Editing a nanobody against a HicA-like toxin

The site on this HicA-like toxin from Sourvirus posed a problem in polar recognition. It spread acidic side chains, an arginine and exposed backbone among small hydrophobic patches, and polar groups that give up water at an interface need new partners in return. All structures and binding effects here were predicted by a model, and experiments might show otherwise.

Target sequence: MKREVKDLVTRVEVAGGEVRRSKRNSHLKVYLDGRLIGVIPSTPSDHRALKNSISQLRRNGLAI

Starting nanobody: EVQLVESGGGVVQPGGSLRLSCAASGFIFSERRMSWVRQAPGKGPEWVSAINGSRGSTYYADSVKGRFTISRDNSKNTLYLQMNSLRPEDTALYYCAKDGYPGGRLTGVISSQGTLVTVSS

Backbone model:
Amino acid sequence: MKREVKDLVTRVEVAGGEVRRSKRNSHLKVYLDGRLIGVIPSTPSDHRALKNSISQLRRNGLAI
Amino acid sequence: EVQLVESGGGVVQPGGSLRLSCAASGFIFSERRMSWVRQAPGKGPEWVSAINGSRGSTYYADSVKGRFTISRDNSKNTLYLQMNSLRPEDTALYYCAKDGYPGGRLTGVISSQGTLVTVSS
Repeated sequence: MKREVKDLVTRVEVAGGEVRRSKRNSHLKVYLDGRLIGVIPSTPSDHRALKNSISQLRRNGLAI
Repeated sequence: EVQLVESGGGVVQPGGSLRLSCAASGFIFSERRMSWVRQAPGKGPEWVSAINGSRGSTYYADSVKGRFTISRDNSKNTLYLQMNSLRPEDTALYYCAKDGYPGGRLTGVISSQGTLVTVSS
């Protein structure tokens, strides 16, 4: 699980996204050109949470 | 207004080293991804390297991996590119860019000036 989050973060950054840790919760905020485009749970409970994050990022313009 | 000013270019022999700088202003430097892009004579722009703002993660084009190192000093609002083991094919006009993308057309702010690097014996 932790590895899957790290791999997704790398894919996001390679595609041009900026990943910031939220100070308020365990989610990672993803920005593209300064615009918030999605979130990644840092401790996802199952694979659906990461799939949902990927779908959100794709809809908002990230080529991953 | 965003301003990006490059410096540090010059003429070096193959195998030599140069360090490029990019002074940035007009935005919160520490929060933004920064990139180096180069354009060789007669060719289109080529993305070289990027550094993430918040995590500091670094990425490189395959052509420069192991030879170039991108870095930043947020206290000086300055982006750097250390270029080692330079080859003639590294000859290009080098630009820094805010929010640039790997391997593709850049959509962020790119400097209009650049700094020239010539690798020639």

Numbering ran sequentially along each chain, without an antibody scheme. Every edit was made in the nanobody, and each mutant was built from and compared with the incumbent, the best design up to then.

1. The first mutant changed tyrosine 101 to glutamate and threonine 107 to alanine. Tyr101 had no persistent contact, and Thr107 grazed target Asp33. The mutant was predicted to bind worse, so the starting design stayed. The model could not place it reliably, though added negative charge may suit this acidic site poorly.

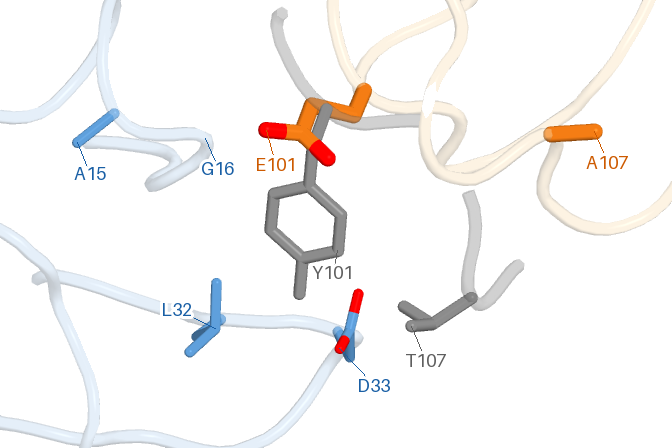
Tyrosine 101 to glutamate and threonine 107 to alanine, with old side chains gray, new ones orange, and target Ala15, Gly16, Leu32 and Asp33 blue. Each close-up shows one of several predicted models, with close polar atoms joined by dashes; only those that persist from model to model count as bonds in the text.

2. Glycine 53 to alanine came with valine 109 to serine. Gly53 had a backbone hydrogen bond to target Glu18, while Val109 had no lasting contact. The pair was expected to enhance affinity, and this mutant became the incumbent. Ala53 kept the bond, Ser109 found no partner, and binder Arg105 gained a salt bridge to target Asp33. Binder Asn52 lost its hydrogen bond to target Glu13, and some packing against target Val19 and Arg20 went too. The loops may have settled differently, but neither edit could be credited alone.

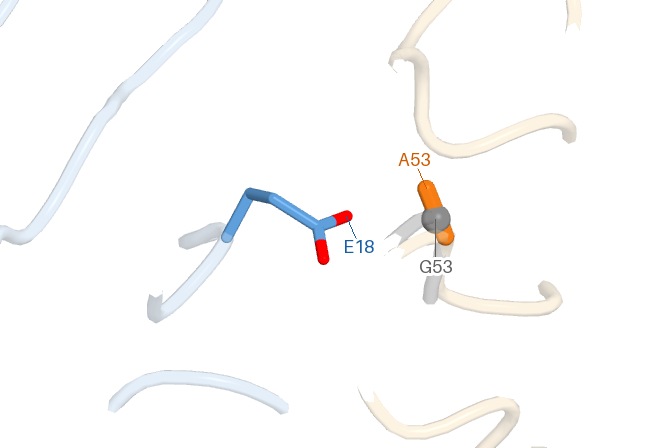
Glycine 53 to alanine beside target Glu18.

3. Next were arginine 33 to histidine and tyrosine 101 to lysine. Arg33 had bonded to the backbone of target Glu13 and rested against target Gly16. In this incumbent, Tyr101 lay against target Ala15, Gly16 and Leu32. Predicted to bind far more weakly, the mutant was dropped. Its pose was uncertain, but histidine may have been too short to replace arginine.

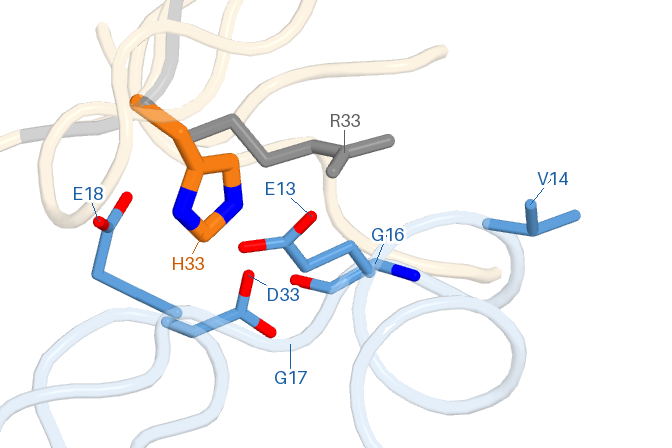
Arginine 33 to histidine, overlaid on the incumbent's pose near target Glu13 and Gly16.

4. Alanine 53 to proline and tyrosine 101 to phenylalanine altered the residue bonded to target Glu18 and the ring against target Ala15, Gly16 and Leu32. They were predicted to be strongly deleterious and were not kept. No dependable pose emerged. Proline lacks an amide hydrogen and constrains the chain, which could have disturbed backbone pairing.

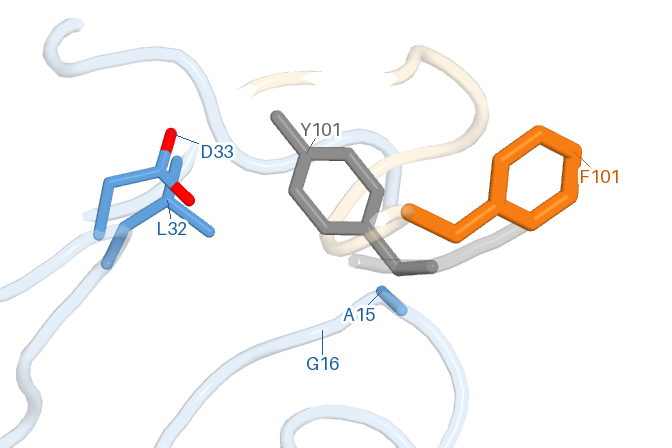
Tyrosine 101 to phenylalanine, overlaid on the incumbent's pose near target Ala15, Gly16 and Leu32.

5. This mutant carried tyrosine 59 to valine and aspartate 99 to histidine. Tyr59 had hydrogen-bonded to target Glu13 and leaned on both it and target Val14. Asp99 had touched target Asp33 despite their like charges. By the model, the mutant was far less likely to bind, and the incumbent stood. The new contacts were unresolved, but losing the tyrosine plausibly outweighed any relief of repulsion.

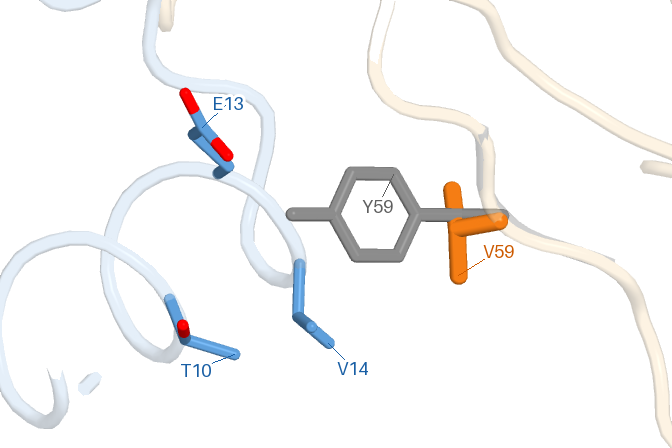
Tyrosine 59 to valine, overlaid on the incumbent's pose near target Glu13 and Val14.

6. Arginine 33 to glutamine was paired with arginine 55 to histidine. Arg33 had reached the backbone of target Glu13, while Arg55 formed a salt bridge with that glutamate and touched target Val9. The edits were expected to reduce affinity sharply and were discarded. The pose was undetermined, but removing positive charge around a carboxylate was a likely cost.

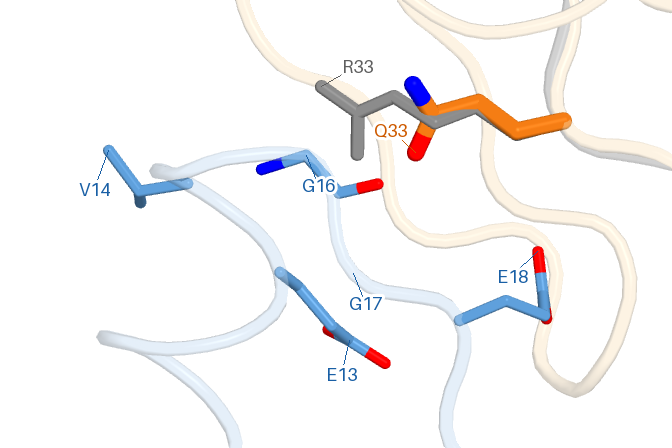
Arginine 33 to glutamine, overlaid on the incumbent's pose near target Glu13 and Gly16.

7. The edits were arginine 32 to glutamate and serine 57 to histidine. Arg32 had hydrogen-bonded to the backbone of target Asp33, and Ser57 to target Glu13. Predicted binding was much worse, leaving the incumbent in place. Without a trustworthy pose, repulsion from the aspartate and crowding at the glutamate both remained possible causes.

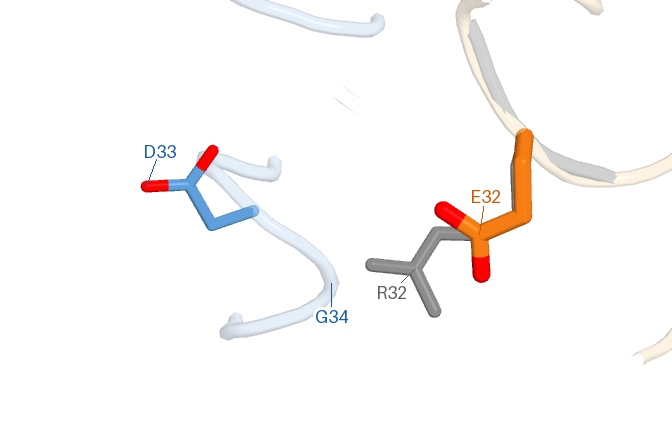
Arginine 32 to glutamate, overlaid on the incumbent's pose near target Asp33 and Gly34.

8. Glutamate 31 to phenylalanine accompanied tyrosine 101 to phenylalanine. Glu31 had bonded through its backbone to target Arg20, and Tyr101 had covered target Ala15, Gly16 and Leu32. The mutant was predicted to bind more weakly and was set aside. Its placement was unclear, and the old contacts offered no explanation, since phenylalanine could in principle have kept them.

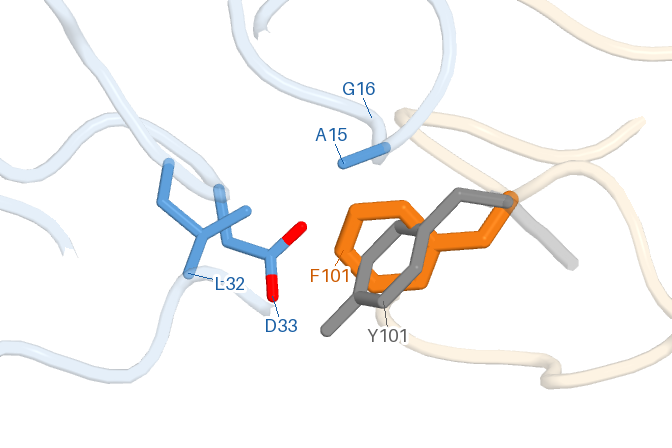
Tyrosine 101 to phenylalanine with target Ala15, Gly16, Leu32 and Asp33.

9. Glutamate 31 to glutamine and alanine 53 to tyrosine changed residues whose backbones had bonded to target Arg20 and Glu18, respectively. The model made binding far less likely, and neither edit was retained. No reliable geometry resulted, but a bulky ring at position 53 may have hindered the backbone's close approach.

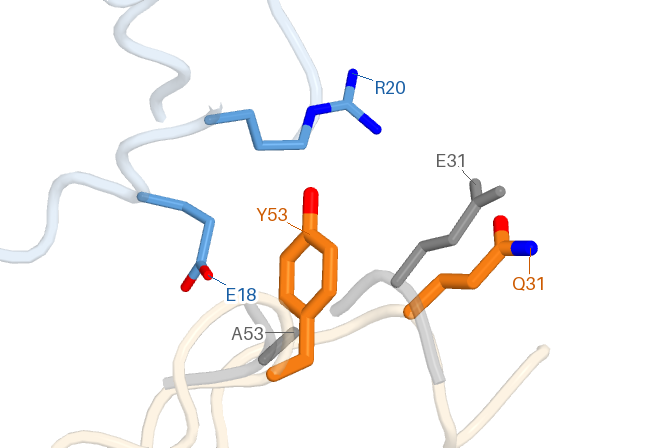
Alanine 53 to tyrosine and glutamate 31 to glutamine with target Glu18 and Arg20.

10. Serine 54 to aspartate came with serine 57 to glycine. Ser54 had hydrogen-bonded to target Glu18 and the backbone of target Val19, and Ser57 to target Glu13. A large reduction in affinity was expected, so the incumbent remained. Although the pose was unsettled, aspartate probably brought like charge near target Glu18, and glycine had no hydroxyl to offer.

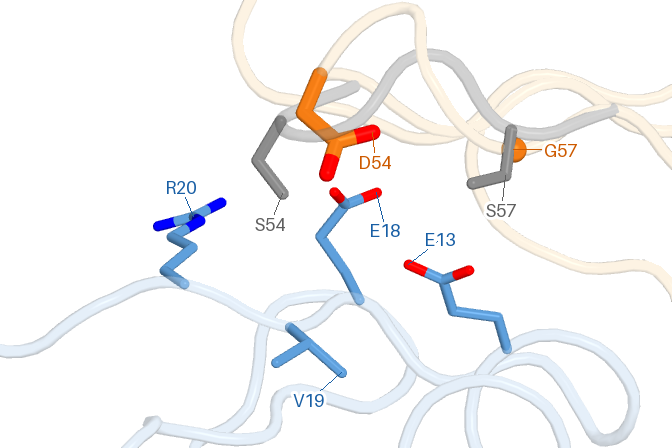
Serine 54 to aspartate and serine 57 to glycine, overlaid on the incumbent's pose near target Glu13, Glu18 and Val19.

11. Arginine 33 to serine and tyrosine 101 to asparagine replaced side chains that had both touched target Gly16, with Arg33 also bonding to target Glu13's backbone. The mutant was predicted to bind much worse and was dropped. Its contacts could not be assigned, but the shorter side chains may have left that surface uncovered.

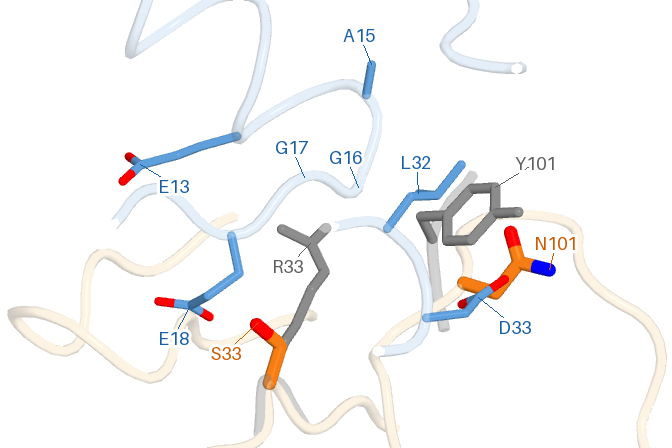
Arginine 33 to serine and tyrosine 101 to asparagine, overlaid on the incumbent's pose near target Glu13, Gly16 and Leu32.

12. Alanine 53 to glycine was combined with arginine 105 to proline. Ala53 had its backbone bond to target Glu18, and Arg105 its salt bridge to target Asp33. The combination was predicted to be deleterious and was not adopted. The pose was ambiguous. Proline could not supply the salt bridge, and glycine may have loosened its own loop.

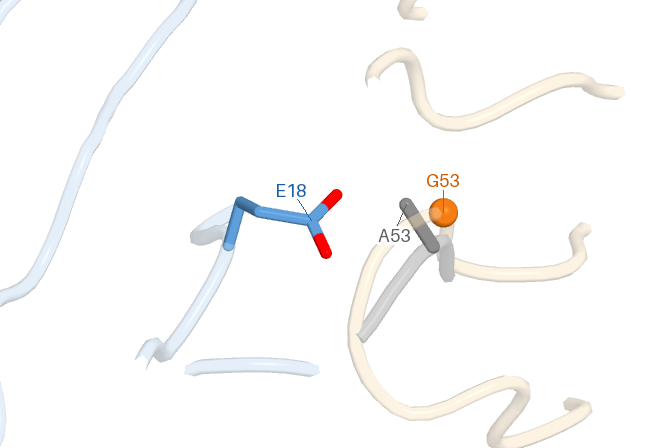
Alanine 53 to glycine beside target Glu18.

13. Alanine 53 to proline recurred, now with glycine 100 to alanine. Ala53 had bonded to target Glu18, whereas Gly100 had no consistent partner. Much weaker binding was predicted, and the incumbent held. No firm pose was found. Proline was the edit shared with mutant 4, making it the likelier cause, though it was never tested alone.

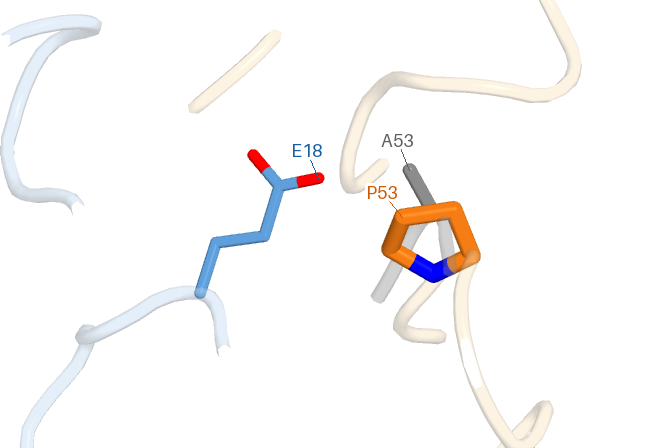
Alanine 53 to proline beside target Glu18.

14. This mutant changed arginine 32 to histidine and alanine 53 to asparagine. The old residues had hydrogen-bonded to target Asp33 and Glu18, respectively. It was far less likely to bind, by the model, and was discarded. Its geometry was uncertain, but the result fitted the idea that position 53 had little spare room.

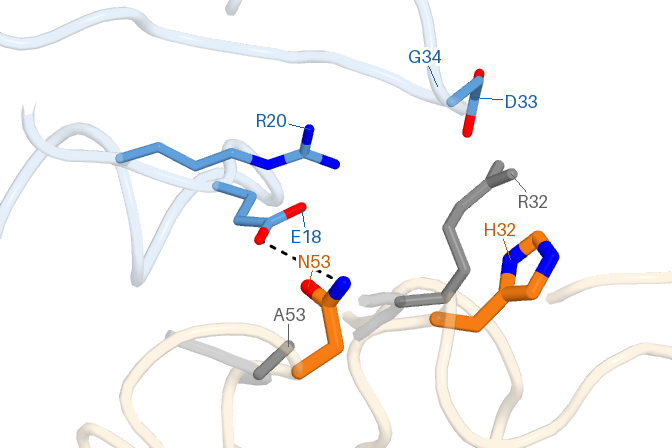
Alanine 53 to asparagine and arginine 32 to histidine with target Glu18, Arg20 and Asp33.

15. Asparagine 52 to proline was joined by arginine 105 to tyrosine. Asn52 had nestled against target Glu13 and Glu18 and bonded to target Gly17's backbone, while Arg105 had paired with target Asp33. The edits were expected to reduce affinity greatly and were left behind. The model gave no clear pose, but neither replacement seemed able to reproduce those polar interactions.

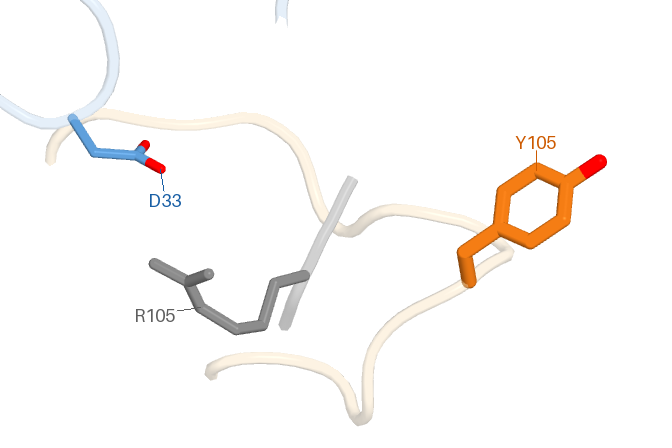
Arginine 105 to tyrosine, overlaid on the incumbent's pose near target Asp33.

16. Proline 102 to alanine and glycine 103 to proline moved a proline along the loop. Pro102 had only brushed target Val14, and Gly103 had no stable contact. The mutant was predicted to bind far more tightly and became the incumbent. Ala102 settled against target Ala15, and Pro103 grazed target Val14. Binder Gly100 and Arg33 gained backbone hydrogen bonds to target Asp33 and Glu18, respectively. Binder Ser54 regained its packing against target Arg20, while binder Arg32 lost its bond to target Asp33. Together the edits probably reshaped the loop for a closer fit.

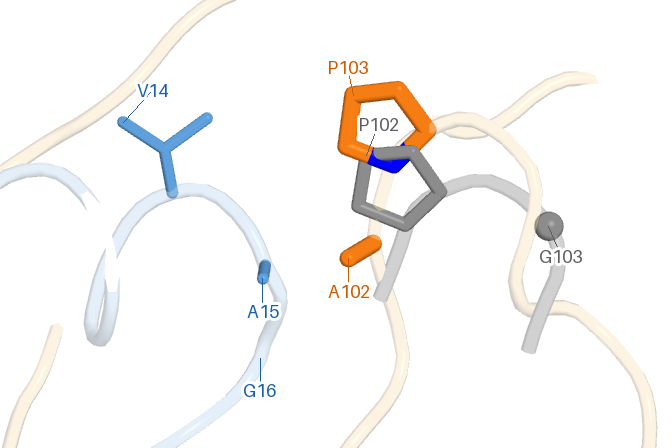
Proline 102 to alanine and glycine 103 to proline with target Val14, Ala15 and Gly16.

17. Glutamate 31 to lysine came with serine 57 to arginine. Glu31 had its backbone bond to target Arg20, and Ser57 its hydrogen bond to target Glu13. The pair was predicted to be strongly deleterious and was not kept. Lys31 preserved the backbone bond, and Arg57 formed a salt bridge with target Glu13. However, binder Asn52 lost its hydrogen bonds to target Gly17 and Glu18, and binder Ser54 its packing against target Arg20. The long arginine may have displaced its loop, or the lysine may have been repelled by target Arg20.

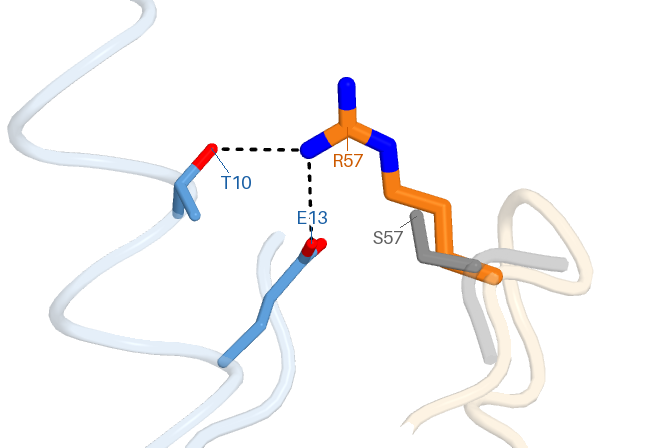
Serine 57 to arginine with target Thr10 and Glu13.

Mutant 16 was the best design overall, with a confidently modelled interface, and was predicted to bind far better than the start. It carried glycine 53 to alanine, proline 102 to alanine, glycine 103 to proline and valine 109 to serine.

Final nanobody: EVQLVESGGGVVQPGGSLRLSCAASGFIFSERRMSWVRQAPGKGPEWVSAINASRGSTYYADSVKGRFTISRDNSKNTLYLQMNSLRPEDTALYYCAKDGYAPGRLTGSISSQGTLVTVSS

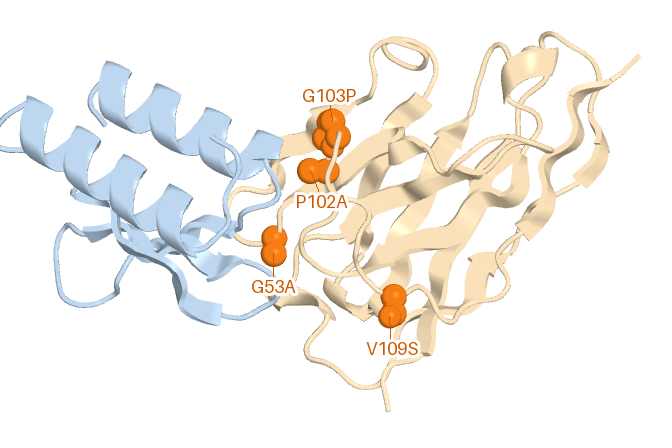
The final complex, with the target pale blue, the binder pale orange, and side chains that differ from the start as orange spheres.

The predictions favored a binder that surrounded target Glu13 with complementary partners: a positive charge at binder Arg55, a small hydroxyl at Ser57, an aromatic hydroxyl at Tyr59 and a long Arg33 reaching the glutamate's backbone. Along target Gly17 to Arg20, they favored close hydrogen bonding from the binder's compact Asn52, Ala53 and Ser54 and from its backbone at position 31. Toward target Ala15, Leu32 and Asp33, the preferred binder loop carried Gly100, Tyr101, Ala102, Pro103 and a positive Arg105.

Because edits always came in pairs, preferences at single positions remained inferences. With that limit, the predictions argued against proline or larger side chains at binder position 53, shortening the arginines at 33, 55 and 105, and placing new acids near the target's carboxylates. Nor did they reward positive charge for its own sake, since a new salt bridge did not compensate when neighboring hydrogen bonds and packing were lost.